# Reading a minibinder interface, side chain by side chain

Our starting design is a 69-residue minibinder that lays its first helix, the following loop and its first strand against an oxidized purine nucleoside triphosphate hydrolase from Thermoprotei. All structures and outcomes here are computed predictions, not laboratory measurements.

Target: MWTATLCYPMRGSEVLLIYKRRGFGAGKYNGVGGKIEPNEDMWTGVKREVKEEVGLELLQVTYKGVLEFYAEEDVPDIIVHVFTSTRFRGDPKPSEEAIPQWFKIDKLPFDLMWEDDKIWLPHVLAGKTIYGRFWFKKDYSKMLSYKLDVYQ

Starting binder: SPDEAFARFVQIIEEAVKSGAMAADEDEEIVIPLIDSKGDKVTFRVWPEKDEDGKTVVKLRLTKEPKKQ

In silico complex, binder last:
Amino acid sequence: MWTATLCYPMRGSEVLLIYKRRGFGAGKYNGVGGKIEPNEDMWTGVKREVKEEVGLELLQVTYKGVLEFYAEEDVPDIIVHVFTSTRFRGDPKPSEEAIPQWFKIDKLPFDLMWEDDKIWLPHVLAGKTIYGRFWFKKDYSKMLSYKLDVYQ
Amino acid sequence: SPDEAFARFVQIIEEAVKSGAMAADEDEEIVIPLIDSKGDKVTFRVWPEKDEDGKTVVKLRLTKEPKKQ
Repeated sequence: MWTATLCYPMRGSEVLLIYKRRGFGAGKYNGVGGKIEPNEDMWTGVKREVKEEVGLELLQVTYKGVLEFYAEEDVPDIIVHVFTSTRFRGDPKPSEEAIPQWFKIDKLPFDLMWEDDKIWLPHVLAGKTIYGRFWFKKDYSKMLSYKLDVYQ
Repeated sequence: SPDEAFARFVQIIEEAVKSGAMAADEDEEIVIPLIDSKGDKVTFRVWPEKDEDGKTVVKLRLTKEPKKQ
């Protein structure tokens, strides 16, 4: 079981996504994030990950909820804490891990994202807090079912 | 049910606080606002305190605020 963060930097009607060049999810667009390090709180971790992956210095982050991913087991395989940020310094820069790109919030590349994103991400970008549970095949090739709770 | 989902959400936050994964950044309070199913504002507040031995412990409080008219 892994615990990770995802952050979505936003400006106006745009959101920053990264194209993953390697690792889990390579070839897909995703939020900026990664595993939480031992003895590291998730606020520190999300700021570190965004700086490392795309070179942005986040000045604030807003907590937007949690996602649980089940890979054919009774316990979560992955827990993801979701954040947004509207205050940051710098321009996004590509890294060996990721290529950043701004997208219009109403024109997201869902066909090139994990299957669950279209279910929960629009609510987060509209400022809502979510609790999502997603059941996937063990290899994450297909989403089997989901439950989503949306809080204002 | 919505009540069971919310209770699980609270539990996940509580576990993250206990493990140290959800801690306030230095002296800052973490505030997570939301609107429950009845329209009331519910706020999670996470903050650090010193115990009697001077060790930092992280606290969590869930409060409900009156709905604005």

On the binder's helix, Ala5, Phe6, Phe9 and Ile12 cover target strands bearing Val66, Tyr131 and Tyr151, while Arg8 pairs with target Glu68. The binder's loop meets target Met42 and Trp43, and its strand runs past target Trp43, Tyr63, Tyr151 and Gln152.

Each mutant is built from, and compared with, the best binder so far, called the reference.

## Mutant 1

Problem: We change arginine 8 to alanine and isoleucine 35 to glutamine. The arginine pairs with target Glu68 and leans on Tyr131; the isoleucine touches target Gln152. Is predicted binding weaker?

Solution: Yes, far weaker, and no reliable pose emerges. Losing the salt bridge may contribute, but the two effects cannot be separated.

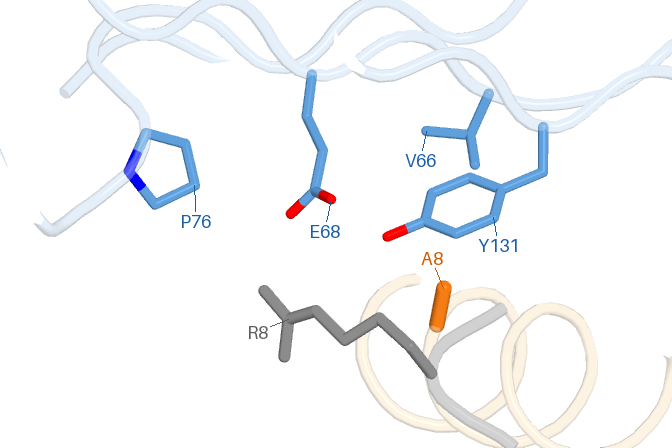
Arginine 8 to alanine, overlaid on the earlier pose, with the old side chain gray, the new one orange and target residues, including Glu68 and Tyr131, blue. Each close-up shows one of several predicted models, with close polar atoms joined by dashes; a bond that most other predictions lack is treated as absent in the text.

## Mutant 2

Problem: Do alanine 23 to serine and isoleucine 35 to threonine improve predicted binding? The alanine grazes target Asp41 and Trp43; the isoleucine meets target Gln152.

Solution: No, it stays about the same, and the reference stands. Both replacements keep those contacts, suggesting that small polar groups are tolerated here.

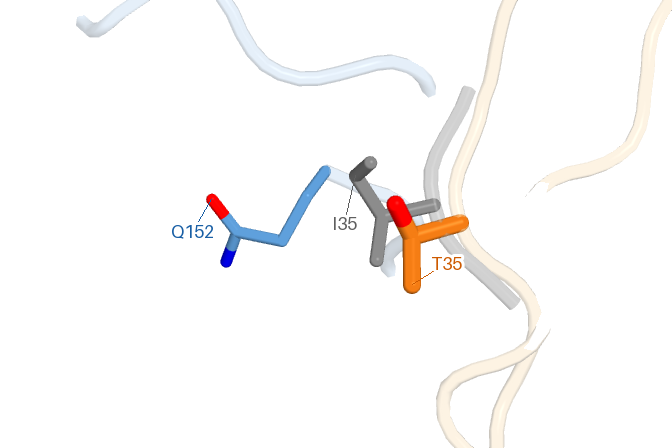
Isoleucine 35 to threonine, beside target Gln152.

## Mutant 3

Problem: We change phenylalanine 9 to alanine and leucine 34 to glutamate. The ring covers target Gly65, Val66, Tyr131 and Tyr151, sharing the last with the leucine. Which is predicted to bind more strongly, mutant or reference?

Solution: The reference, by far. The mutant cannot be placed with confidence, plausibly because the pair strips nonpolar surface from one patch.

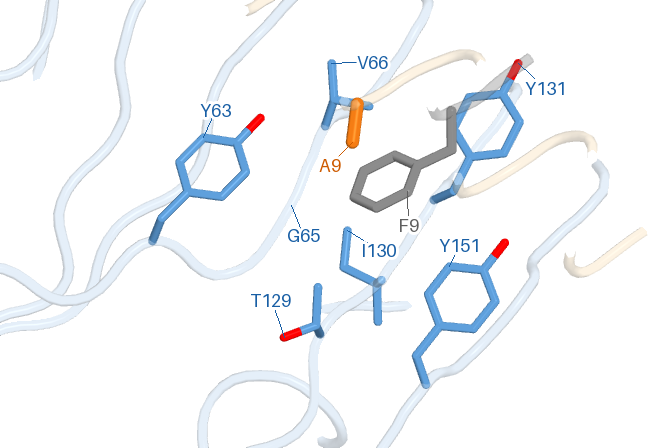
Phenylalanine 9 to alanine, overlaid on the earlier pose near target Val66, Tyr131 and Tyr151.

## Mutant 4

Problem: How do alanine 21 to leucine and aspartate 25 to proline affect the complex? The alanine makes a backbone hydrogen bond with target Met42; the aspartate pairs with target Lys47.

Solution: The modelled complex is greatly stabilised, and both changes carry forward. The leucine keeps the hydrogen bond and adds packing against target Ile36 and Met42, while the proline trades the salt bridge for contact with target Trp43. Together they probably bury more nonpolar surface, and proline may also stiffen the loop.

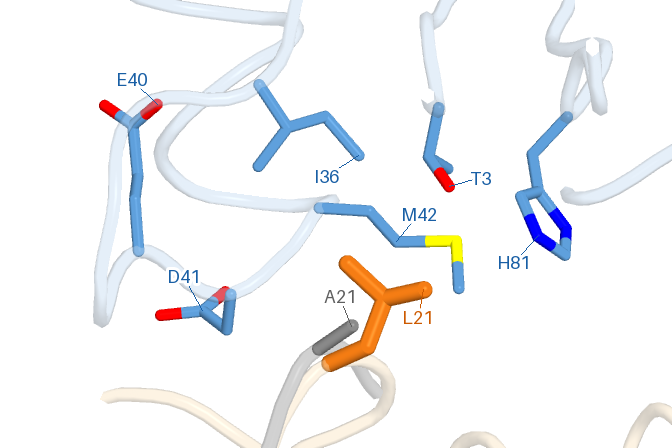
Alanine 21 to leucine, near target Ile36 and Met42.

## Mutant 5

Problem: Do phenylalanine 9 to tyrosine and isoleucine 30 to tryptophan weaken predicted binding? The phenylalanine sits among target Val66, Tyr131 and Tyr151; the isoleucine rests on target Trp43.

Solution: Yes, severely, leaving no trustworthy pose. A buried hydroxyl or the bulky tryptophan could be responsible.

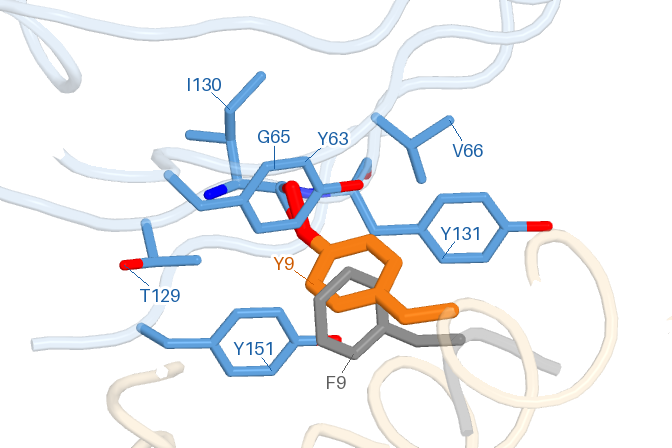
Phenylalanine 9 to tyrosine, near target Val66, Tyr131 and Tyr151.

## Mutant 6

Problem: Do phenylalanine 9 to lysine and leucine 21 to phenylalanine improve predicted binding? The old ring contacts target Val66, Tyr131 and Tyr151; the leucine contacts target Ile36 and Met42.

Solution: No, it is far worse, and the placement is uncertain. Burying lysine's charge is probably costly, though the larger loop residue may also matter.

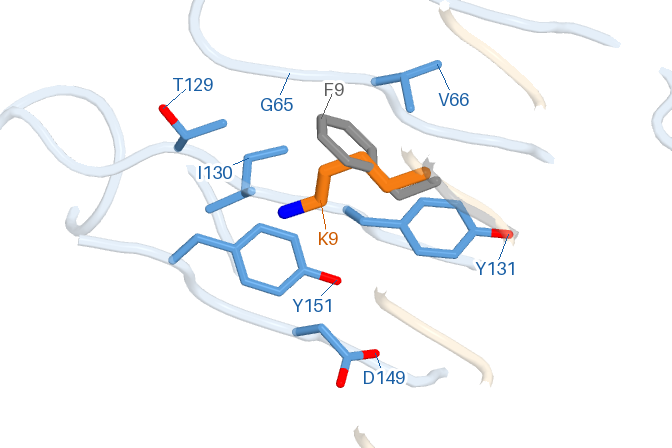
Phenylalanine 9 to lysine, overlaid on the earlier pose near target Val66, Tyr131 and Tyr151.

## Mutant 7

Problem: We change phenylalanine 9 to methionine and leucine 34 to isoleucine. Both old residues touch target Tyr151, and the ring also reaches target Val66 and Tyr131. Which design ranks higher?

Solution: The reference is predicted to bind more strongly. Methionine keeps both tyrosines but loses target Val66, while isoleucine touches target Thr129 and Tyr151. Both replacements are nonpolar, so shape seems to matter too.

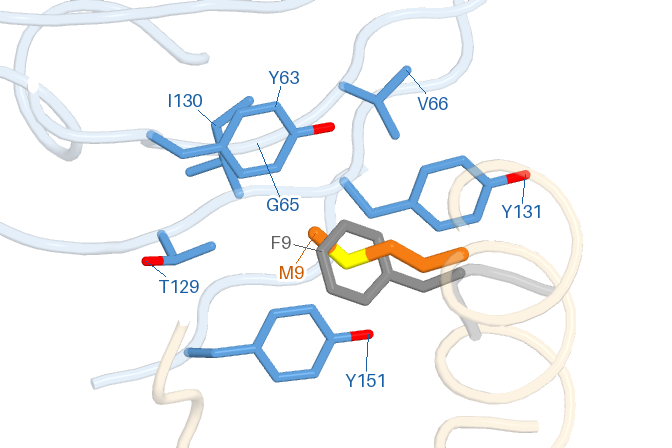
Phenylalanine 9 to methionine, near target Val66, Tyr131 and Tyr151.

## Mutant 8

Problem: What does leucine 62 to isoleucine do to the bound state? This leucine, on the binder's third strand, has no lasting target contact.

Solution: The computed bound state is stabilised, and the change is kept. Isoleucine makes no steady contact either, so the interface does not explain the gain. Packing within the binder might.

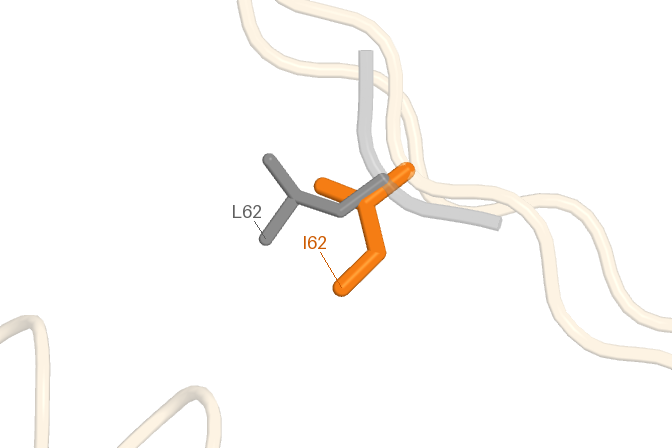
Leucine 62 to isoleucine, with no target residue close enough to show.

## Mutant 9

Problem: Do aspartate 27 to glycine and isoleucine 30 to methionine weaken predicted binding? The loop aspartate has no regular target partner; the isoleucine touches target Trp43.

Solution: No, it improves, and both changes join the reference. The new methionine stays on target Trp43, which gains binder Ala24 as a contact and loses binder Met22. Two more flexible residues may let the loop settle differently around that ring.

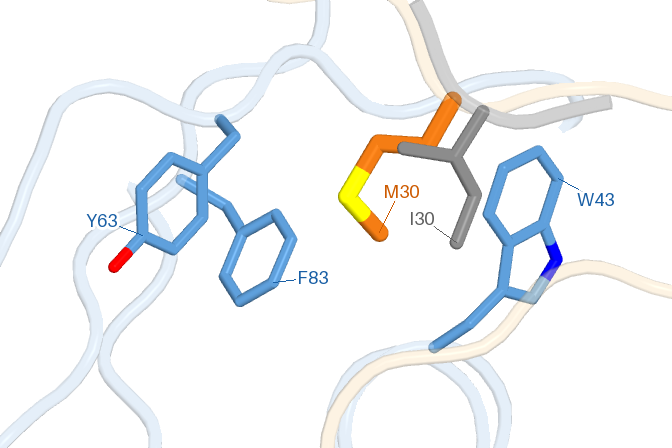
Isoleucine 30 to methionine, near target Trp43, Tyr63 and Phe83.

## Mutant 10

Problem: Does leucine 34 to phenylalanine improve predicted binding? The leucine lies against target Tyr151.

Solution: No, it falls sharply. The ring still touches that tyrosine, and the binder's helix even gains contacts, so lost packing is not an evident cause. An aromatic group may fit this site awkwardly.

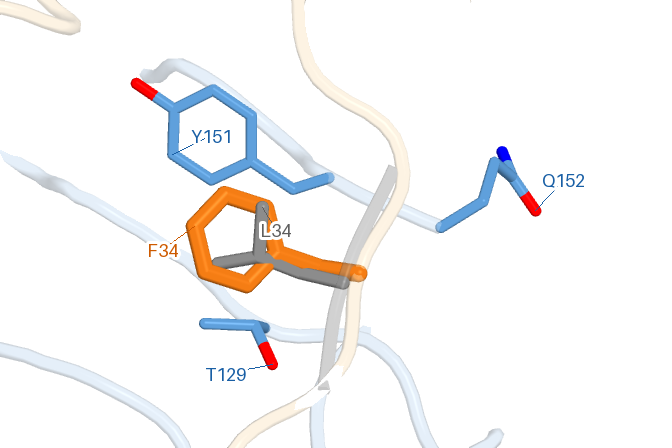
Leucine 34 to phenylalanine, near target Thr129, Tyr151 and Gln152.

## Mutant 11

Problem: We change phenylalanine 9 to leucine and isoleucine 35 to threonine. The ring meets target Val66, Tyr131 and Tyr151; the isoleucine meets target Gln152. Which design should bind more strongly?

Solution: The reference, by a wide predicted margin. Leucine keeps the ring's partners, while threonine only brushes target Tyr151 and Gln152. Threonine is tolerated in mutant 2, which hints at the missing ring as the cause without proving it.

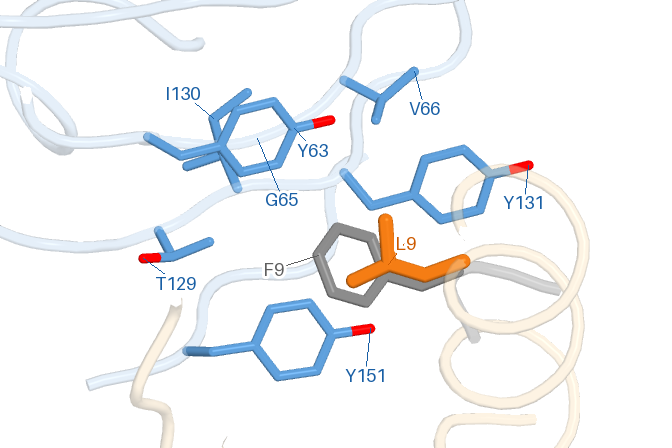
Phenylalanine 9 to leucine, near target Val66, Tyr131 and Tyr151.

## Mutant 12

Problem: How does valine 58 to glutamine affect the bound state? The valine, on the third strand, makes no consistent target contact.

Solution: Predicted stability is essentially unaltered, so the reference stays. Glutamine also remains off the interface, probably why it matters little.

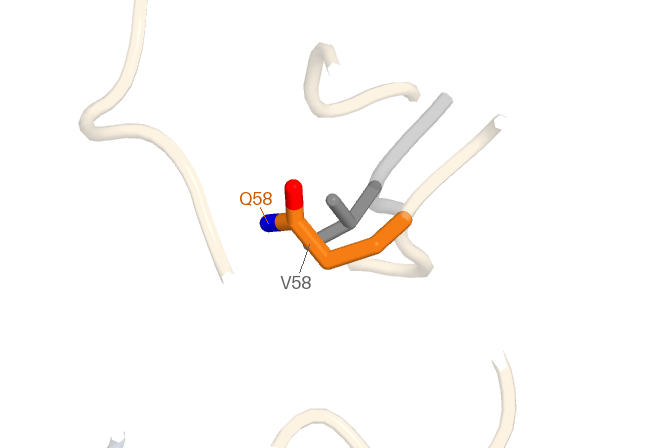
Valine 58 to glutamine, with no target residue near enough to draw.

## Mutant 13

Problem: Do leucine 34 to tyrosine and isoleucine 35 to threonine weaken predicted binding? The old residues touch target Tyr151 and Gln152, respectively.

Solution: Yes, it is weaker. The new ring keeps target Tyr151, but threonine has no stable contact. Binder Met30 also shifts from target Trp43 to Tyr63, which binder Ile32 leaves, suggesting that the pair disturbs how the strand sits.

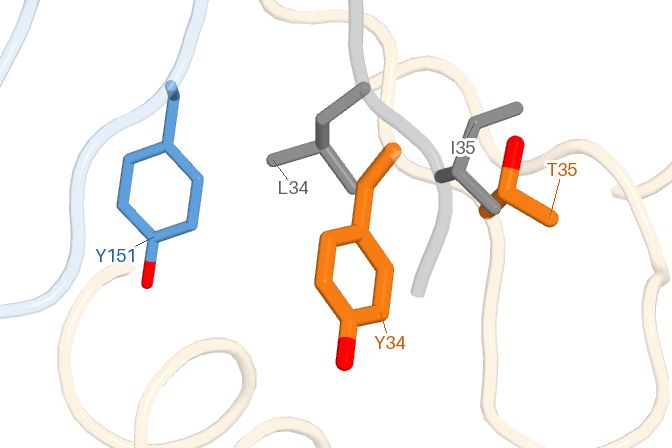
Leucine 34 to tyrosine and isoleucine 35 to threonine near target Tyr151, with the old binder overlaid on the new pose.

## Mutant 14

Problem: Does methionine 22 to arginine improve predicted binding? This loop methionine nestles against target Met42 and Tyr63.

Solution: No, it is much worse, with no dependable pose. A charged group likely suits this largely nonpolar spot poorly.

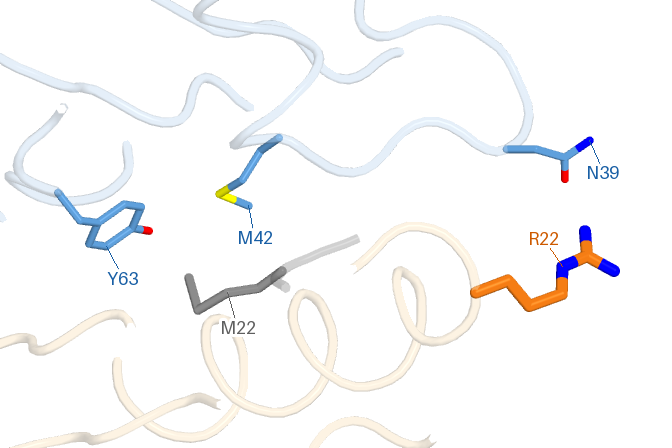
Methionine 22 to arginine, overlaid on the earlier pose near target Asn39, Met42 and Tyr63.

## Mutant 15

Problem: How does alanine 5 to tyrosine rank against the reference? The alanine faces target Tyr131 and Asp149 from the helix.

Solution: The reference is predicted to bind far more strongly. Tyrosine keeps those partners and adds packing and hydrogen bonds to the backbone at target Arg133 and Lys147, so local contacts do not explain the loss. Its bulk may shift the binder, whose Ala24 leaves target Trp43.

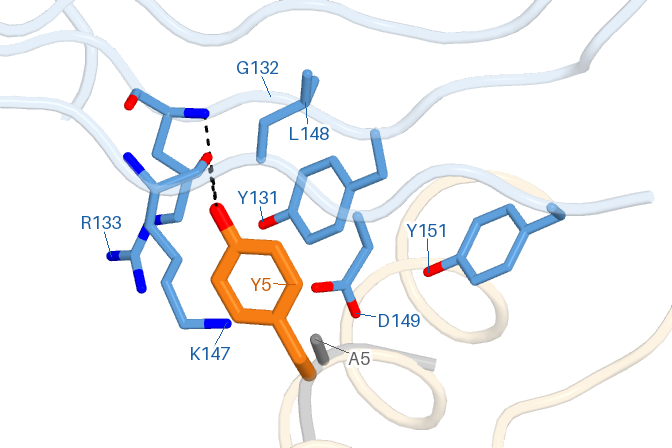
Alanine 5 to tyrosine, near target Tyr131, Arg133, Lys147 and Asp149.

## Mutant 16

Problem: What do isoleucine 12 to valine and leucine 21 to tyrosine do to the complex? The isoleucine touches target Val66 and Tyr131; the leucine touches target Ile36 and Met42.

Solution: The modelled complex is strongly destabilised. Valine no longer reaches target Tyr131. The new tyrosine adds target Thr3, but binder Ala24 and Pro25 lose target Trp43. Thinner helix packing and a displaced loop could both contribute.

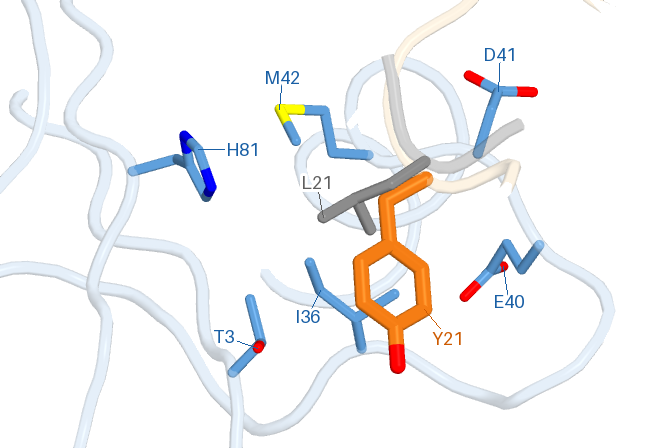
Leucine 21 to tyrosine, near target Thr3, Ile36 and Met42.

## Mutant 17

Problem: Do alanine 5 to arginine and isoleucine 32 to methionine weaken predicted binding? The alanine meets target Tyr131 and Asp149; the isoleucine meets target Tyr63.

Solution: Yes, it declines. Methionine keeps target Tyr63, and arginine forms a salt bridge with target Asp149 but also approaches the target's positive Lys147. Repulsion or bulk may outweigh the bridge, though methionine could share the blame.

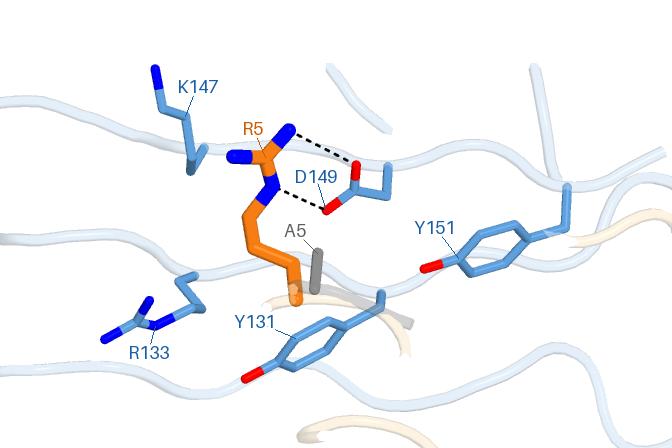
Alanine 5 to arginine, near target Tyr131, Lys147 and Asp149.

## Mutant 18

Problem: Does glutamate 28 to asparagine improve predicted binding? This loop glutamate only skims target Trp43.

Solution: No, it drops steeply. Asparagine has no persistent target contact, and binder Ala24 loses target Trp43. Mutant 12 loses that same contact harmlessly, so the drop remains unexplained.

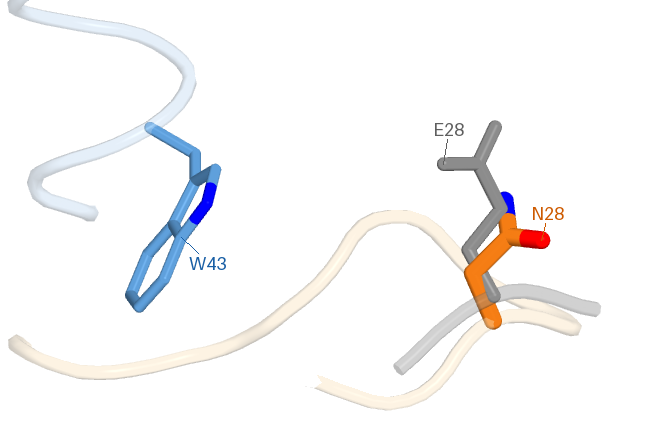
Glutamate 28 to asparagine, with target Trp43.

## Mutant 19

Problem: We change glutamate 29 to isoleucine and proline 33 to histidine. The old residues lightly brush target Trp43 and Gln152, respectively. Which design ranks higher?

Solution: The reference is predicted to bind more strongly. Isoleucine finds no steady partner, and histidine merely grazes target Thr129 and Gln152. The cost may lie in the binder's own conformation.

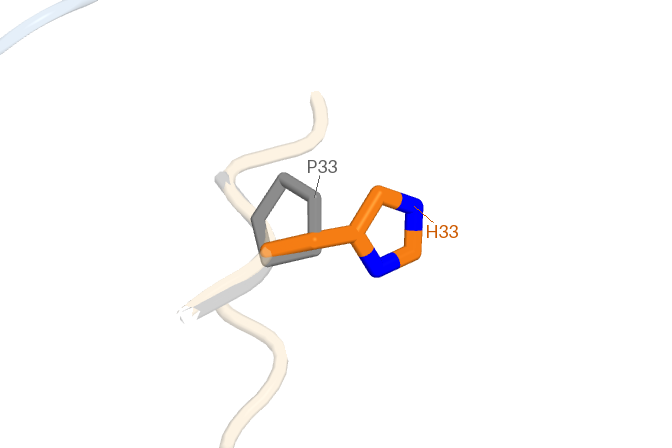
Proline 33 to histidine, with no target residue close enough to draw.

## What this target wants

The best design is mutant 9, predicted to bind far better than the start and with a confidently modelled interface. It carries alanine 21 to leucine, aspartate 25 to proline, aspartate 27 to glycine, isoleucine 30 to methionine and leucine 62 to isoleucine.

Final binder: SPDEAFARFVQIIEEAVKSGLMAAPEGEEMVIPLIDSKGDKVTFRVWPEKDEDGKTVVKLRITKEPKKQ

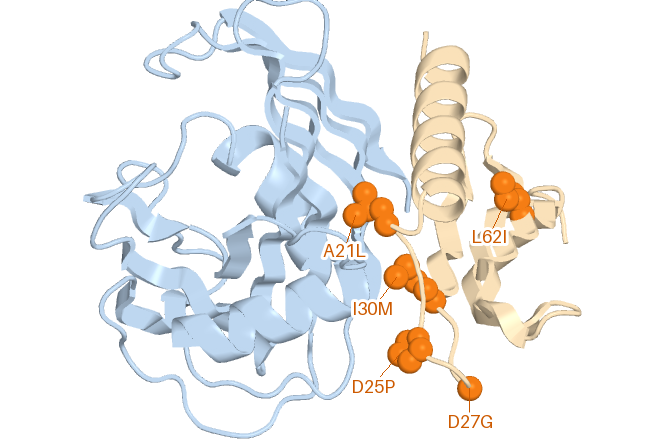
The final complex, with the target pale blue, the binder pale orange and side chains that differ from the start as orange spheres.

On the binder's helix, the predictions favor Phe9 and Ile12 over the target patch of Val66, Tyr131 and Tyr151, a small residue at position 5, and Arg8 opposite target Glu68. Every mutant replacing binder Phe9 fares worse, although each carries a second change.

In the binder's loop, they favor nonpolar Leu21, Met22 and Pro25 against target Ile36, Met42, Trp43 and Tyr63. Along its strand, they favor nonaromatic hydrophobic residues: Met30 on target Trp43, Ile32 on target Tyr63 and Leu34 on target Tyr151. Binder Glu28 and Ile62 are also preferred, for reasons the contacts do not reveal.

The predictions argue against bulk at binder position 5, arginine at 22 and aromatic rings at 34. Extra contacts alone are a poor guide, since a larger side chain can touch more of this target and still lower predicted binding.